The target is bacterial phosphoserine phosphatase 1.

Target sequence: MLRHGQTEWNVAGRFQGHQNSPLTEKGKEQALLQNKLLSGVEALPATAFVSPQPRTVHTAQLALGSQVEQKLDDRLKEINFGAWEGLTKQEVKNLVGDDYESGLWHFQSPQGETFEAISGRVQHFLEELTEPAVVVTHGITSIILRGLYMGLNTLELLQLPRKQGCIYHLSNGSEQVLE

Starting minibinder sequence: SRERRRLRKKIEKYMDENRKEINNETDFVRAIMRYIGQNGIKDPIFAYDVLEEEYEKIKAEKAKQ

Predicted starting complex, target first:
Amino acid sequence: MLRHGQTEWNVAGRFQGHQNSPLTEKGKEQALLQNKLLSGVEALPATAFVSPQPRTVHTAQLALGSQVEQKLDDRLKEINFGAWEGLTKQEVKNLVGDDYESGLWHFQSPQGETFEAISGRVQHFLEELTEPAVVVTHGITSIILRGLYMGLNTLELLQLPRKQGCIYHLSNGSEQVLE
Amino acid sequence: SRERRRLRKKIEKYMDENRKEINNETDFVRAIMRYIGQNGIKDPIFAYDVLEEEYEKIKAEKAKQ
Repeated sequence: MLRHGQTEWNVAGRFQGHQNSPLTEKGKEQALLQNKLLSGVEALPATAFVSPQPRTVHTAQLALGSQVEQKLDDRLKEINFGAWEGLTKQEVKNLVGDDYESGLWHFQSPQGETFEAISGRVQHFLEELTEPAVVVTHGITSIILRGLYMGLNTLELLQLPRKQGCIYHLSNGSEQVLE
Repeated sequence: SRERRRLRKKIEKYMDENRKEINNETDFVRAIMRYIGQNGIKDPIFAYDVLEEEYEKIKAEKAKQ
């Protein structure tokens, strides 16, 4: 499982959700590092499922090239942040107040996705997998997918790292970070 | 290089031929995946840069209309 490389809004500290910004040069380097890490994997899956957003498609092209058949899947989109898309970390912190540190605010944006909505679509994706696959997705969708795979509750999965430029290898109910 | 110039022209033609259907980022992503299905992935860094350049031109032109 891969998170997309750094974008301009990542640098600006802005929440993207369903909106998009381009990969930075560092973001492209992170995707190329993911490609190098994948070349060390003995048996790559035949198929990759890619979020249909430009930043994830760009990362997938750089990280996977022609090694793996790539398919778009809407269930892998980033959380819809609704009214908070484009806001900075500080602007959201001001809106949420004392509860910001819990991380639960990610699921509370006006016109955004609830935890139930995003976890439901990610669970559905996982249930349909019949063989190993590569997944290219986003920060929040990543921790939901990894949390569901490992059987973590909401507070536990919110503590998962969201590092870019690495690979989260999920097997036997656990994960290993390739970096 | 000669190969990059040839690839640029191929992508420019493709994006122009499909510009009517490319109205948002979802359409752009679908256009990218169709291009790759038809032509494969050569020089992926350069190819994506050109696809994105052409999308930005289409977006800017349609914003004037």

All structures and binding effects described here are computed, and only experiments could confirm them.

## Trial 1: Met33Val

Met33, in the binder's second helix, rests against the target's Gln70 and Leu72. Does Met33Val weaken or strengthen binding?

Prediction: It weakens binding, so the starting design remains the parent sequence. The variant cannot be placed reliably on the target, which leaves no contacts to explain the loss.

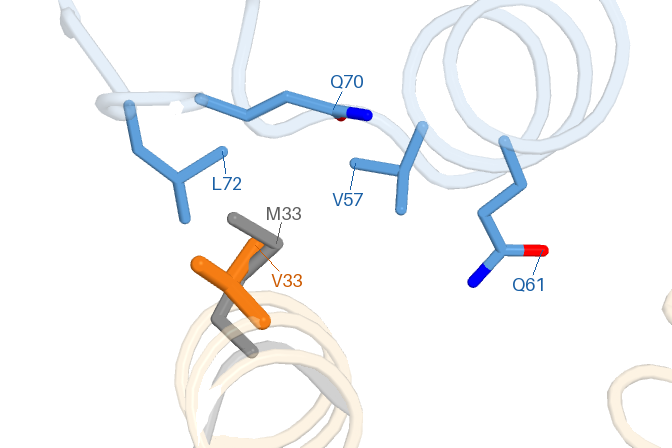
Met33Val, with the old side chain in gray, the new one in orange, and target Val57, Gln61, Gln70 and Leu72 in blue. The close-ups each come from a single predicted structure, whose polar contacts are dashed; the description keeps to bonds found in a majority of the models.

## Trial 2: Glu25Asp

Binder Glu25, also in helix 2, touches target Pro54. Would dropping Glu25Asp from the panel mean missing a better binder?

Prediction: Yes, it is expected to bind better, and the swap joins the parent sequence. Asp25 still touches Pro54, while binder Phe28 now reaches that proline and binder Tyr48 meets target Val57. A shorter side chain with the same charge may let its neighbors settle closer.

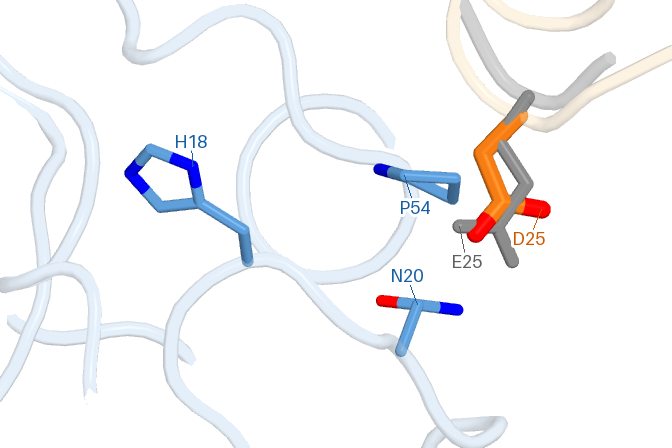
Glu25Asp beside target His18, Asn20 and Pro54.

## Trial 3: Glu52Gln

Glu52, in the binder's third helix, lies against target Pro22. Does Glu52Gln leave binding unchanged?

Prediction: Yes, essentially, and the parent sequence keeps Glu52. Glutamine makes the same contact with Pro22, suggesting that the negative charge matters little here.

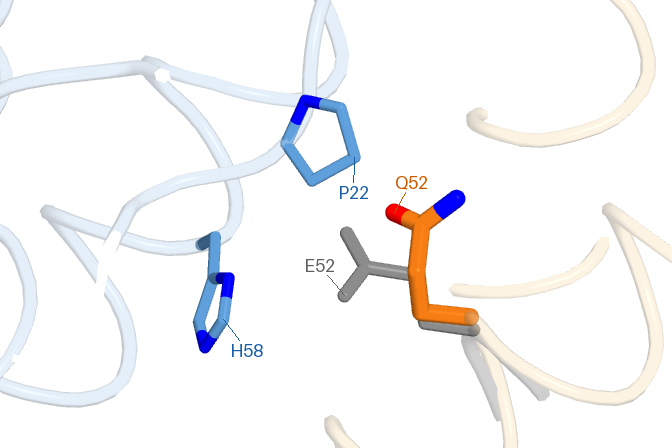
Glu52Gln with target Pro22 and His58.

## Trial 4: Tyr48Lys

Binder Tyr48, in helix 3, hydrogen-bonds to the backbone of target Pro54 and leans on Val57 and His58. Does Tyr48Lys sacrifice binding strength?

Prediction: Yes, a great deal of it, and Tyr48 stays. No dependable bound arrangement emerges. A flexible, charged lysine probably cannot replace a broad ring that holds a hydroxyl against the target's backbone.

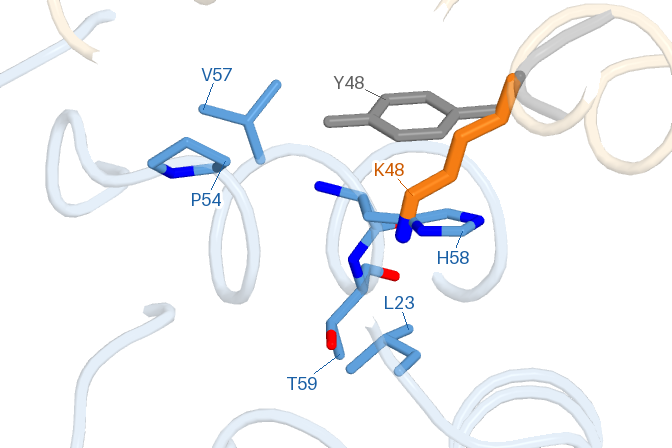
Tyr48Lys laid onto the parent's pose, near target Pro54, Val57 and His58.

## Trial 5: Val29Ser

From helix 2, binder Val29 touches target Pro52, Gln53, Pro54, Val57 and Leu72. Does Val29Ser weaken or strengthen binding?

Prediction: It strengthens binding, and Ser29 is carried forward. Serine touches only Pro52, but forms a hydrogen bond to its backbone. Elsewhere, binder Ile41 gains contact with target Gln61, while binder Ile45 and Tyr48 lose target Leu62 and Val57, respectively. The new bond and smaller size may outweigh the lost nonpolar contact.

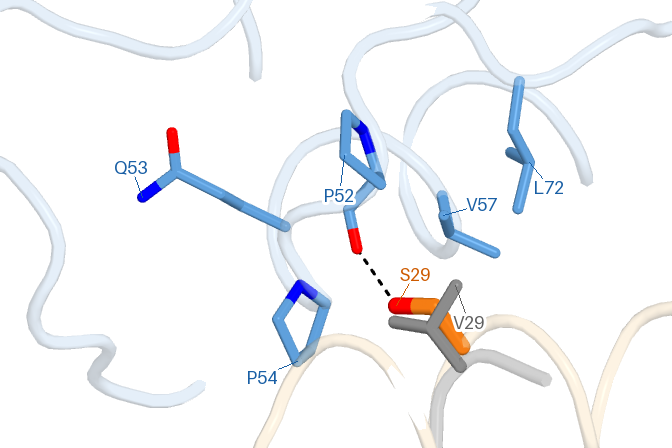
Val29Ser among target Pro52, Gln53, Pro54, Val57 and Leu72.

## Trial 6: Tyr48Gly

In the current parent, binder Tyr48 contacts target His58 and Gln61, with its hydrogen bond going to the His58 backbone. Would leaving out Tyr48Gly mean missing a better binder?

Prediction: No, computed binding declines, and the swap is set aside. Glycine only grazes those two residues. Binder Met33 picks up target Val50 and Val57, and the backbone of binder Pro44 bonds to target Gln61, but these gains apparently cannot make up for the missing ring.

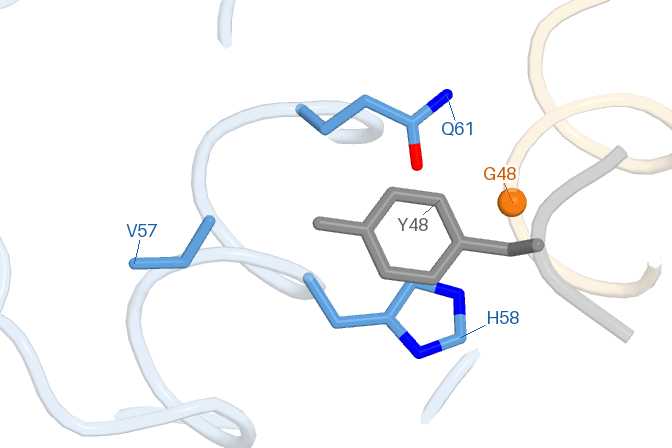
Tyr48Gly with target Val57, His58 and Gln61.

## Trial 7: Met33Val

Binder Met33 still rests on target Gln70 and Leu72, now in a parent carrying Asp25 and Ser29. Does Met33Val leave binding unchanged?

Prediction: No, binding goes up sharply, and Val33 enters the parent sequence. Valine keeps both contacts. Binder Ser29 gains target Val57, binder Arg30 reaches target Leu72, and Ile41 in the binder's loop trades its contact with target Gln61 for a backbone hydrogen bond to Ser66.

The same swap is unfavorable in trial 1, so its effect depends on position 25, position 29 or both. Perhaps a compact valine lets helix 2 sit closer only once those side chains have also shrunk.

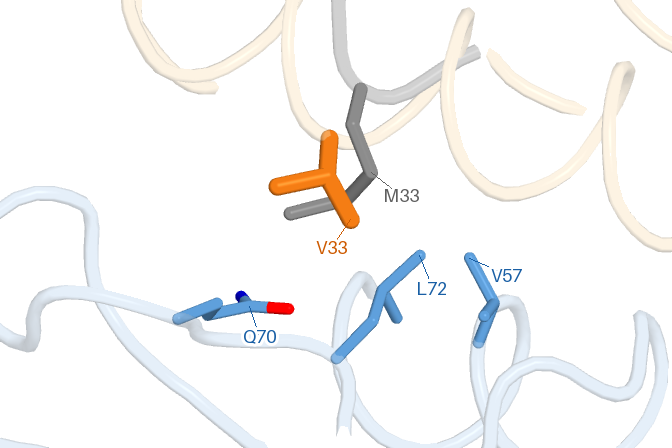
Met33Val beside target Val57, Gln70 and Leu72.

## Trial 8: Ile36Phe

Binder Ile36, farther along helix 2, contacts target Gln61. Does Ile36Phe sacrifice binding strength?

Prediction: Yes, strength is lost, and the parent sequence stands. Phenylalanine keeps the Gln61 contact and binder Ile32 gains one, but binder Pro44 loses its hydrogen bond to that residue. Binder Tyr48 leaves Gln61 and bonds to the target's Pro54 backbone, while binder Val33 loses target Gln70. The larger ring may be hard to accommodate among these neighbors.

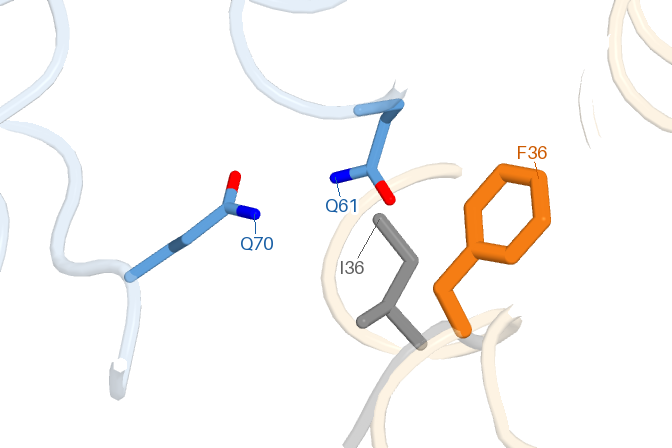
Ile36Phe with target Gln61 and Gln70.

## Trial 9: Val33Met + Ile36Met + Ile45Lys

Binder Val33 touches target Gln70 and Leu72, and binder Ile36 touches Gln61. Ile45, in binder helix 3, just brushes target Leu32 and Leu62. Does Val33Met + Ile36Met + Ile45Lys weaken or strengthen binding?

Prediction: It weakens binding, and none of the swaps is kept. Both methionines retain the old contacts, with Met33 adding target Val50. Lys45 meets target Leu62 and forms a salt bridge with the target's Glu25. However, the backbone hydrogen bonds from binder Ile41 and Pro44 disappear. Reversing trial 7 plausibly contributes, though the three effects cannot be separated here.

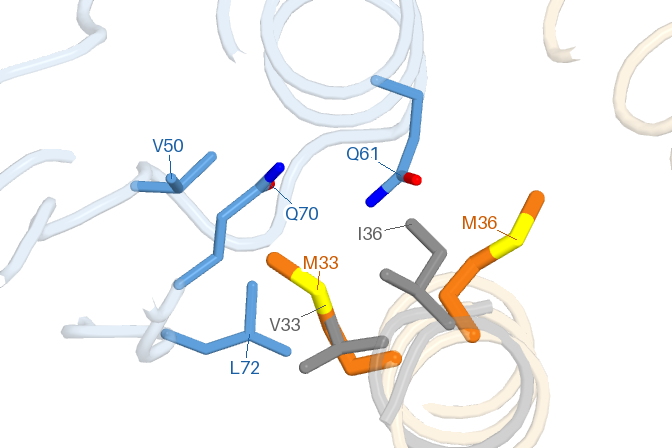
Val33Met + Ile36Met near target Val50, Gln61, Gln70 and Leu72.

## Trial 10: Ile45Leu

Binder Ile45 makes only glancing contact with target Leu32 and Leu62. Would skipping Ile45Leu mean missing a better binder?

Prediction: No, it is expected to bind about the same, and the parent sequence keeps Ile45. Leucine sits more fully against both target leucines and also reaches Lys28. It seems to suit this largely nonpolar patch, but the added contact brings no clear benefit by itself.

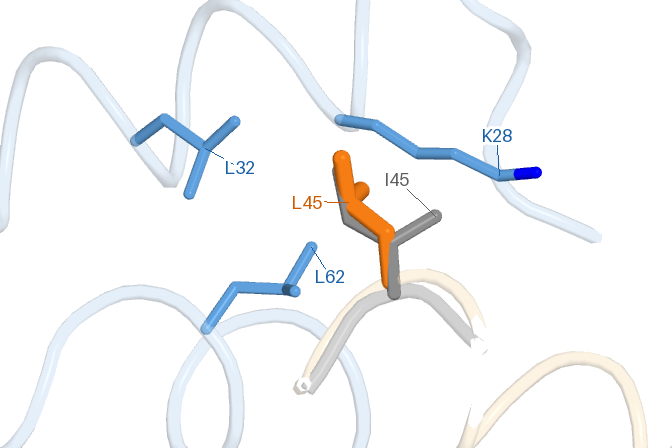
Ile45Leu with target Lys28, Leu32 and Leu62.

## Trial 11: Pro44His

Binder Pro44, early in helix 3, makes a backbone hydrogen bond to target Gln61. Does Pro44His leave binding unchanged?

Prediction: No, binding goes down, so Pro44 stays. Histidine touches target Gly65 and lacks the bond to Gln61. Among other shifts, the bond between binder Ile41 and target Ser66 is also lost. Proline's rigidity may help hold the start of the helix and the preceding loop in place.

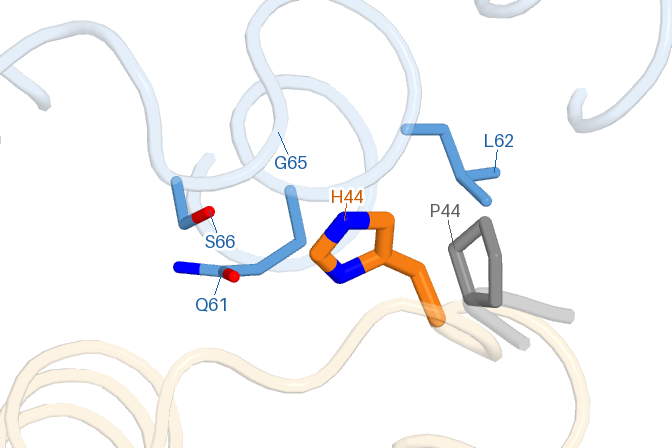
Pro44His near target Gln61, Leu62, Gly65 and Ser66.

## Trial 12: Ile32Val + Ile36Phe + Ile45Leu

In binder helix 2, Ile32 rests on target Val57 and Ile36 on target Gln61, while binder Ile45 skims target Leu32 and Leu62. Does Ile32Val + Ile36Phe + Ile45Leu sacrifice binding strength?

Prediction: No, strength improves, and all three swaps join the parent sequence. Val32 touches Val57 and Gln61, Phe36 lies against Gln61, and Leu45 engages target Lys28, Leu32 and Leu62. Binder Tyr48 leaves Gln61 and bonds to the target's Pro54 backbone, and binder Pro44 loses its bond to Gln61.

Alone, Ile36Phe is unfavorable and Ile45Leu is neutral. The smaller Val32 might make room for the ring one helical turn away, but it is not tested alone, so the gain belongs to the combination.

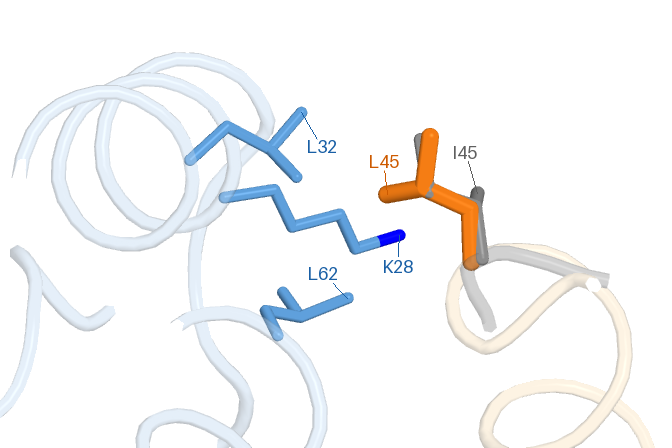
Ile45Leu beside target Lys28, Leu32 and Leu62.

## Trial 13: Asp25Tyr

Binder Asp25 sits against target Pro54. Does Asp25Tyr weaken or strengthen binding?

Prediction: It weakens binding greatly, and Asp25 is retained. The variant has no trustworthy position on the target. Since aspartate also outperforms the longer glutamate, limited room is a plausible reason, though losing the charge could matter too.

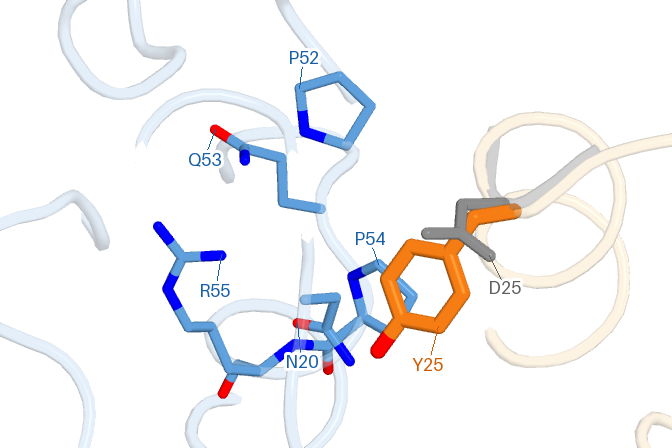
Asp25Tyr laid onto the parent's pose, near target Asn20, Pro52, Gln53, Pro54 and Arg55.

## Trial 14: Tyr48His

Binder Tyr48 now bonds to the target's Pro54 backbone and lies against His58. Would dropping Tyr48His mean missing a better binder?

Prediction: No, modelled binding declines, and the parent sequence is unchanged. The new histidine still touches target His58, which gains a hydrogen bond from binder Glu52, but the bond to Pro54 is gone. The smaller ring probably lacks the reach of tyrosine's hydroxyl.

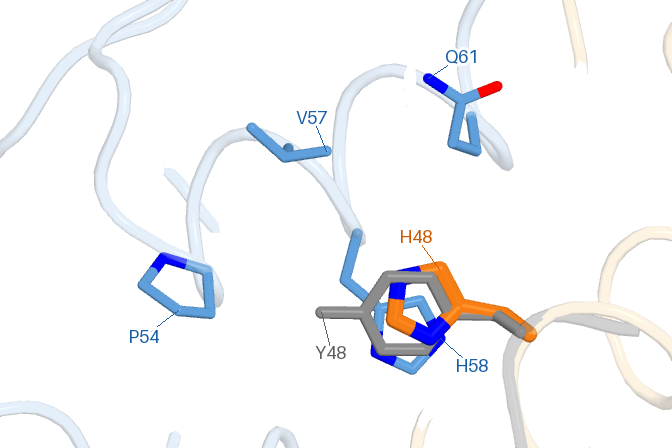
Tyr48His with target Pro54, Val57, His58 and Gln61.

## Trial 15: Ser29Ile

Binder Ser29 touches target Pro52 and Val57 and hydrogen-bonds to the Pro52 backbone. Does Ser29Ile leave binding unchanged?

Prediction: No, binding falls steeply, and Ser29 stays. There is no reliable complex to inspect. Isoleucine lacks the hydroxyl and adds bulk, so the result, like serine's advantage over valine, suggests a tight site suited to a small hydrogen-bond donor.

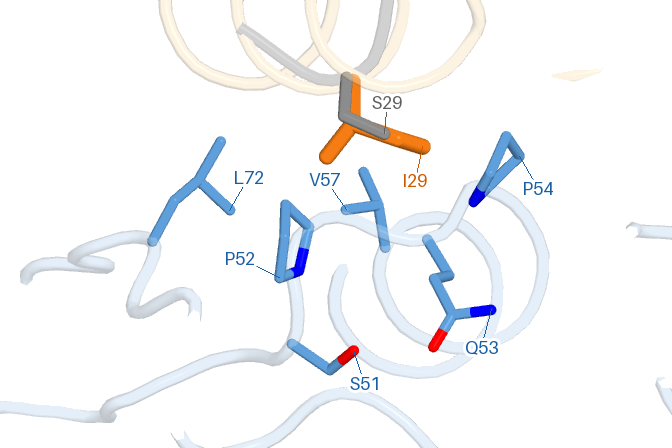
Ser29Ile laid onto the parent's pose, among target Pro52, Gln53, Pro54, Val57 and Leu72.

## Trial 16: Val32Leu

Binder Val32 contacts target Val57 and Gln61. Does Val32Leu sacrifice binding strength?

Prediction: Yes, the loss is large, and the swap is not kept. Leucine holds on to Val57 but loses Gln61. Binder Ser29, Ile41 and Leu45 also lose packing against target Val57, Ser66 and Leu32, respectively. Isoleucine is the same size and is tolerated in earlier parents, so leucine's different branching, or crowding beside Phe36, may be responsible.

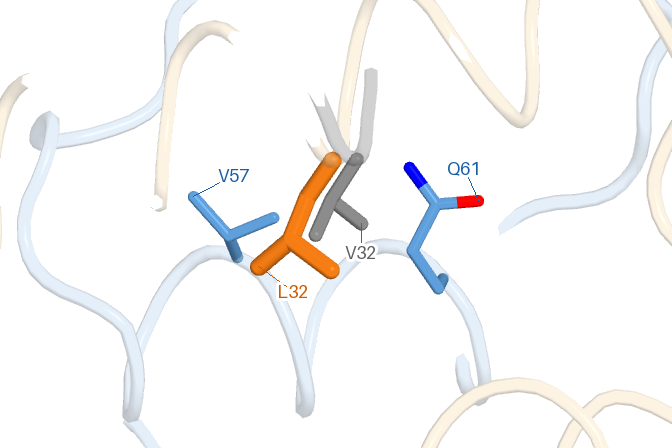
Val32Leu beside target Val57 and Gln61.

## Which design comes out best?

The design from trial 12 is predicted to bind far better than the start. It carries Glu25Asp + Val29Ser + Ile32Val + Met33Val + Ile36Phe + Ile45Leu.

Final sequence: SRERRRLRKKIEKYMDENRKEINNDTDFSRAVVRYFGQNGIKDPLFAYDVLEEEYEKIKAEKAKQ

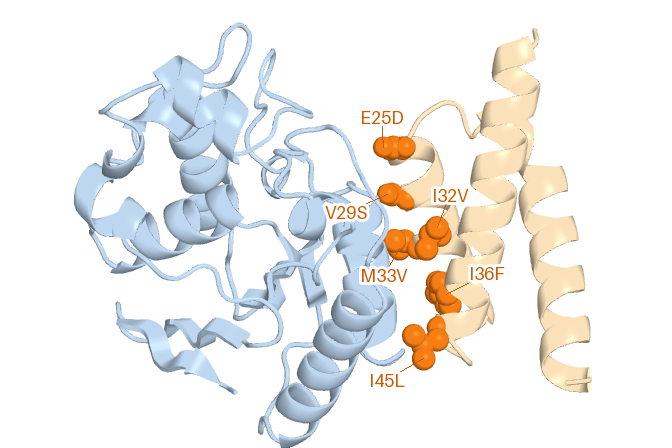
The whole final complex, with the target in pale blue, the binder in pale orange and the side chains that differ from the start as orange spheres.

## What does this target want from a binder?

The predictions favor compact side chains along binder helix 2: Asp25 against target Pro54, Ser29 bonding to the Pro52 backbone, Val32 against Val57 and Gln61, and Val33 against Leu72. Two preferences depend on context. Val33 is favored with Asp25 and Ser29 present, and the larger Phe36, on target Gln61, is favored as part of a set with Val32 and Leu45.

In binder helix 3, they favor a rigid proline at 44 and a tyrosine at 48, whose ring meets target His58 while it hydrogen-bonds to the target's backbone. Position 45 accepts either isoleucine or leucine near target Leu32 and Leu62, and position 52 does as well with glutamine as with glutamate. Binder Phe28, Arg30, Ile41 and Asp49, the last in a salt bridge with target Lys28, complete the modelled interface, though no trial varies them.

The predictions argue against bulky residues at binder positions 25 and 29, leucine at 32, histidine at 44, and lysine, glycine or histidine at 48. Extra contacts alone do not ensure better predicted binding, so each swap is best judged together with its neighbors.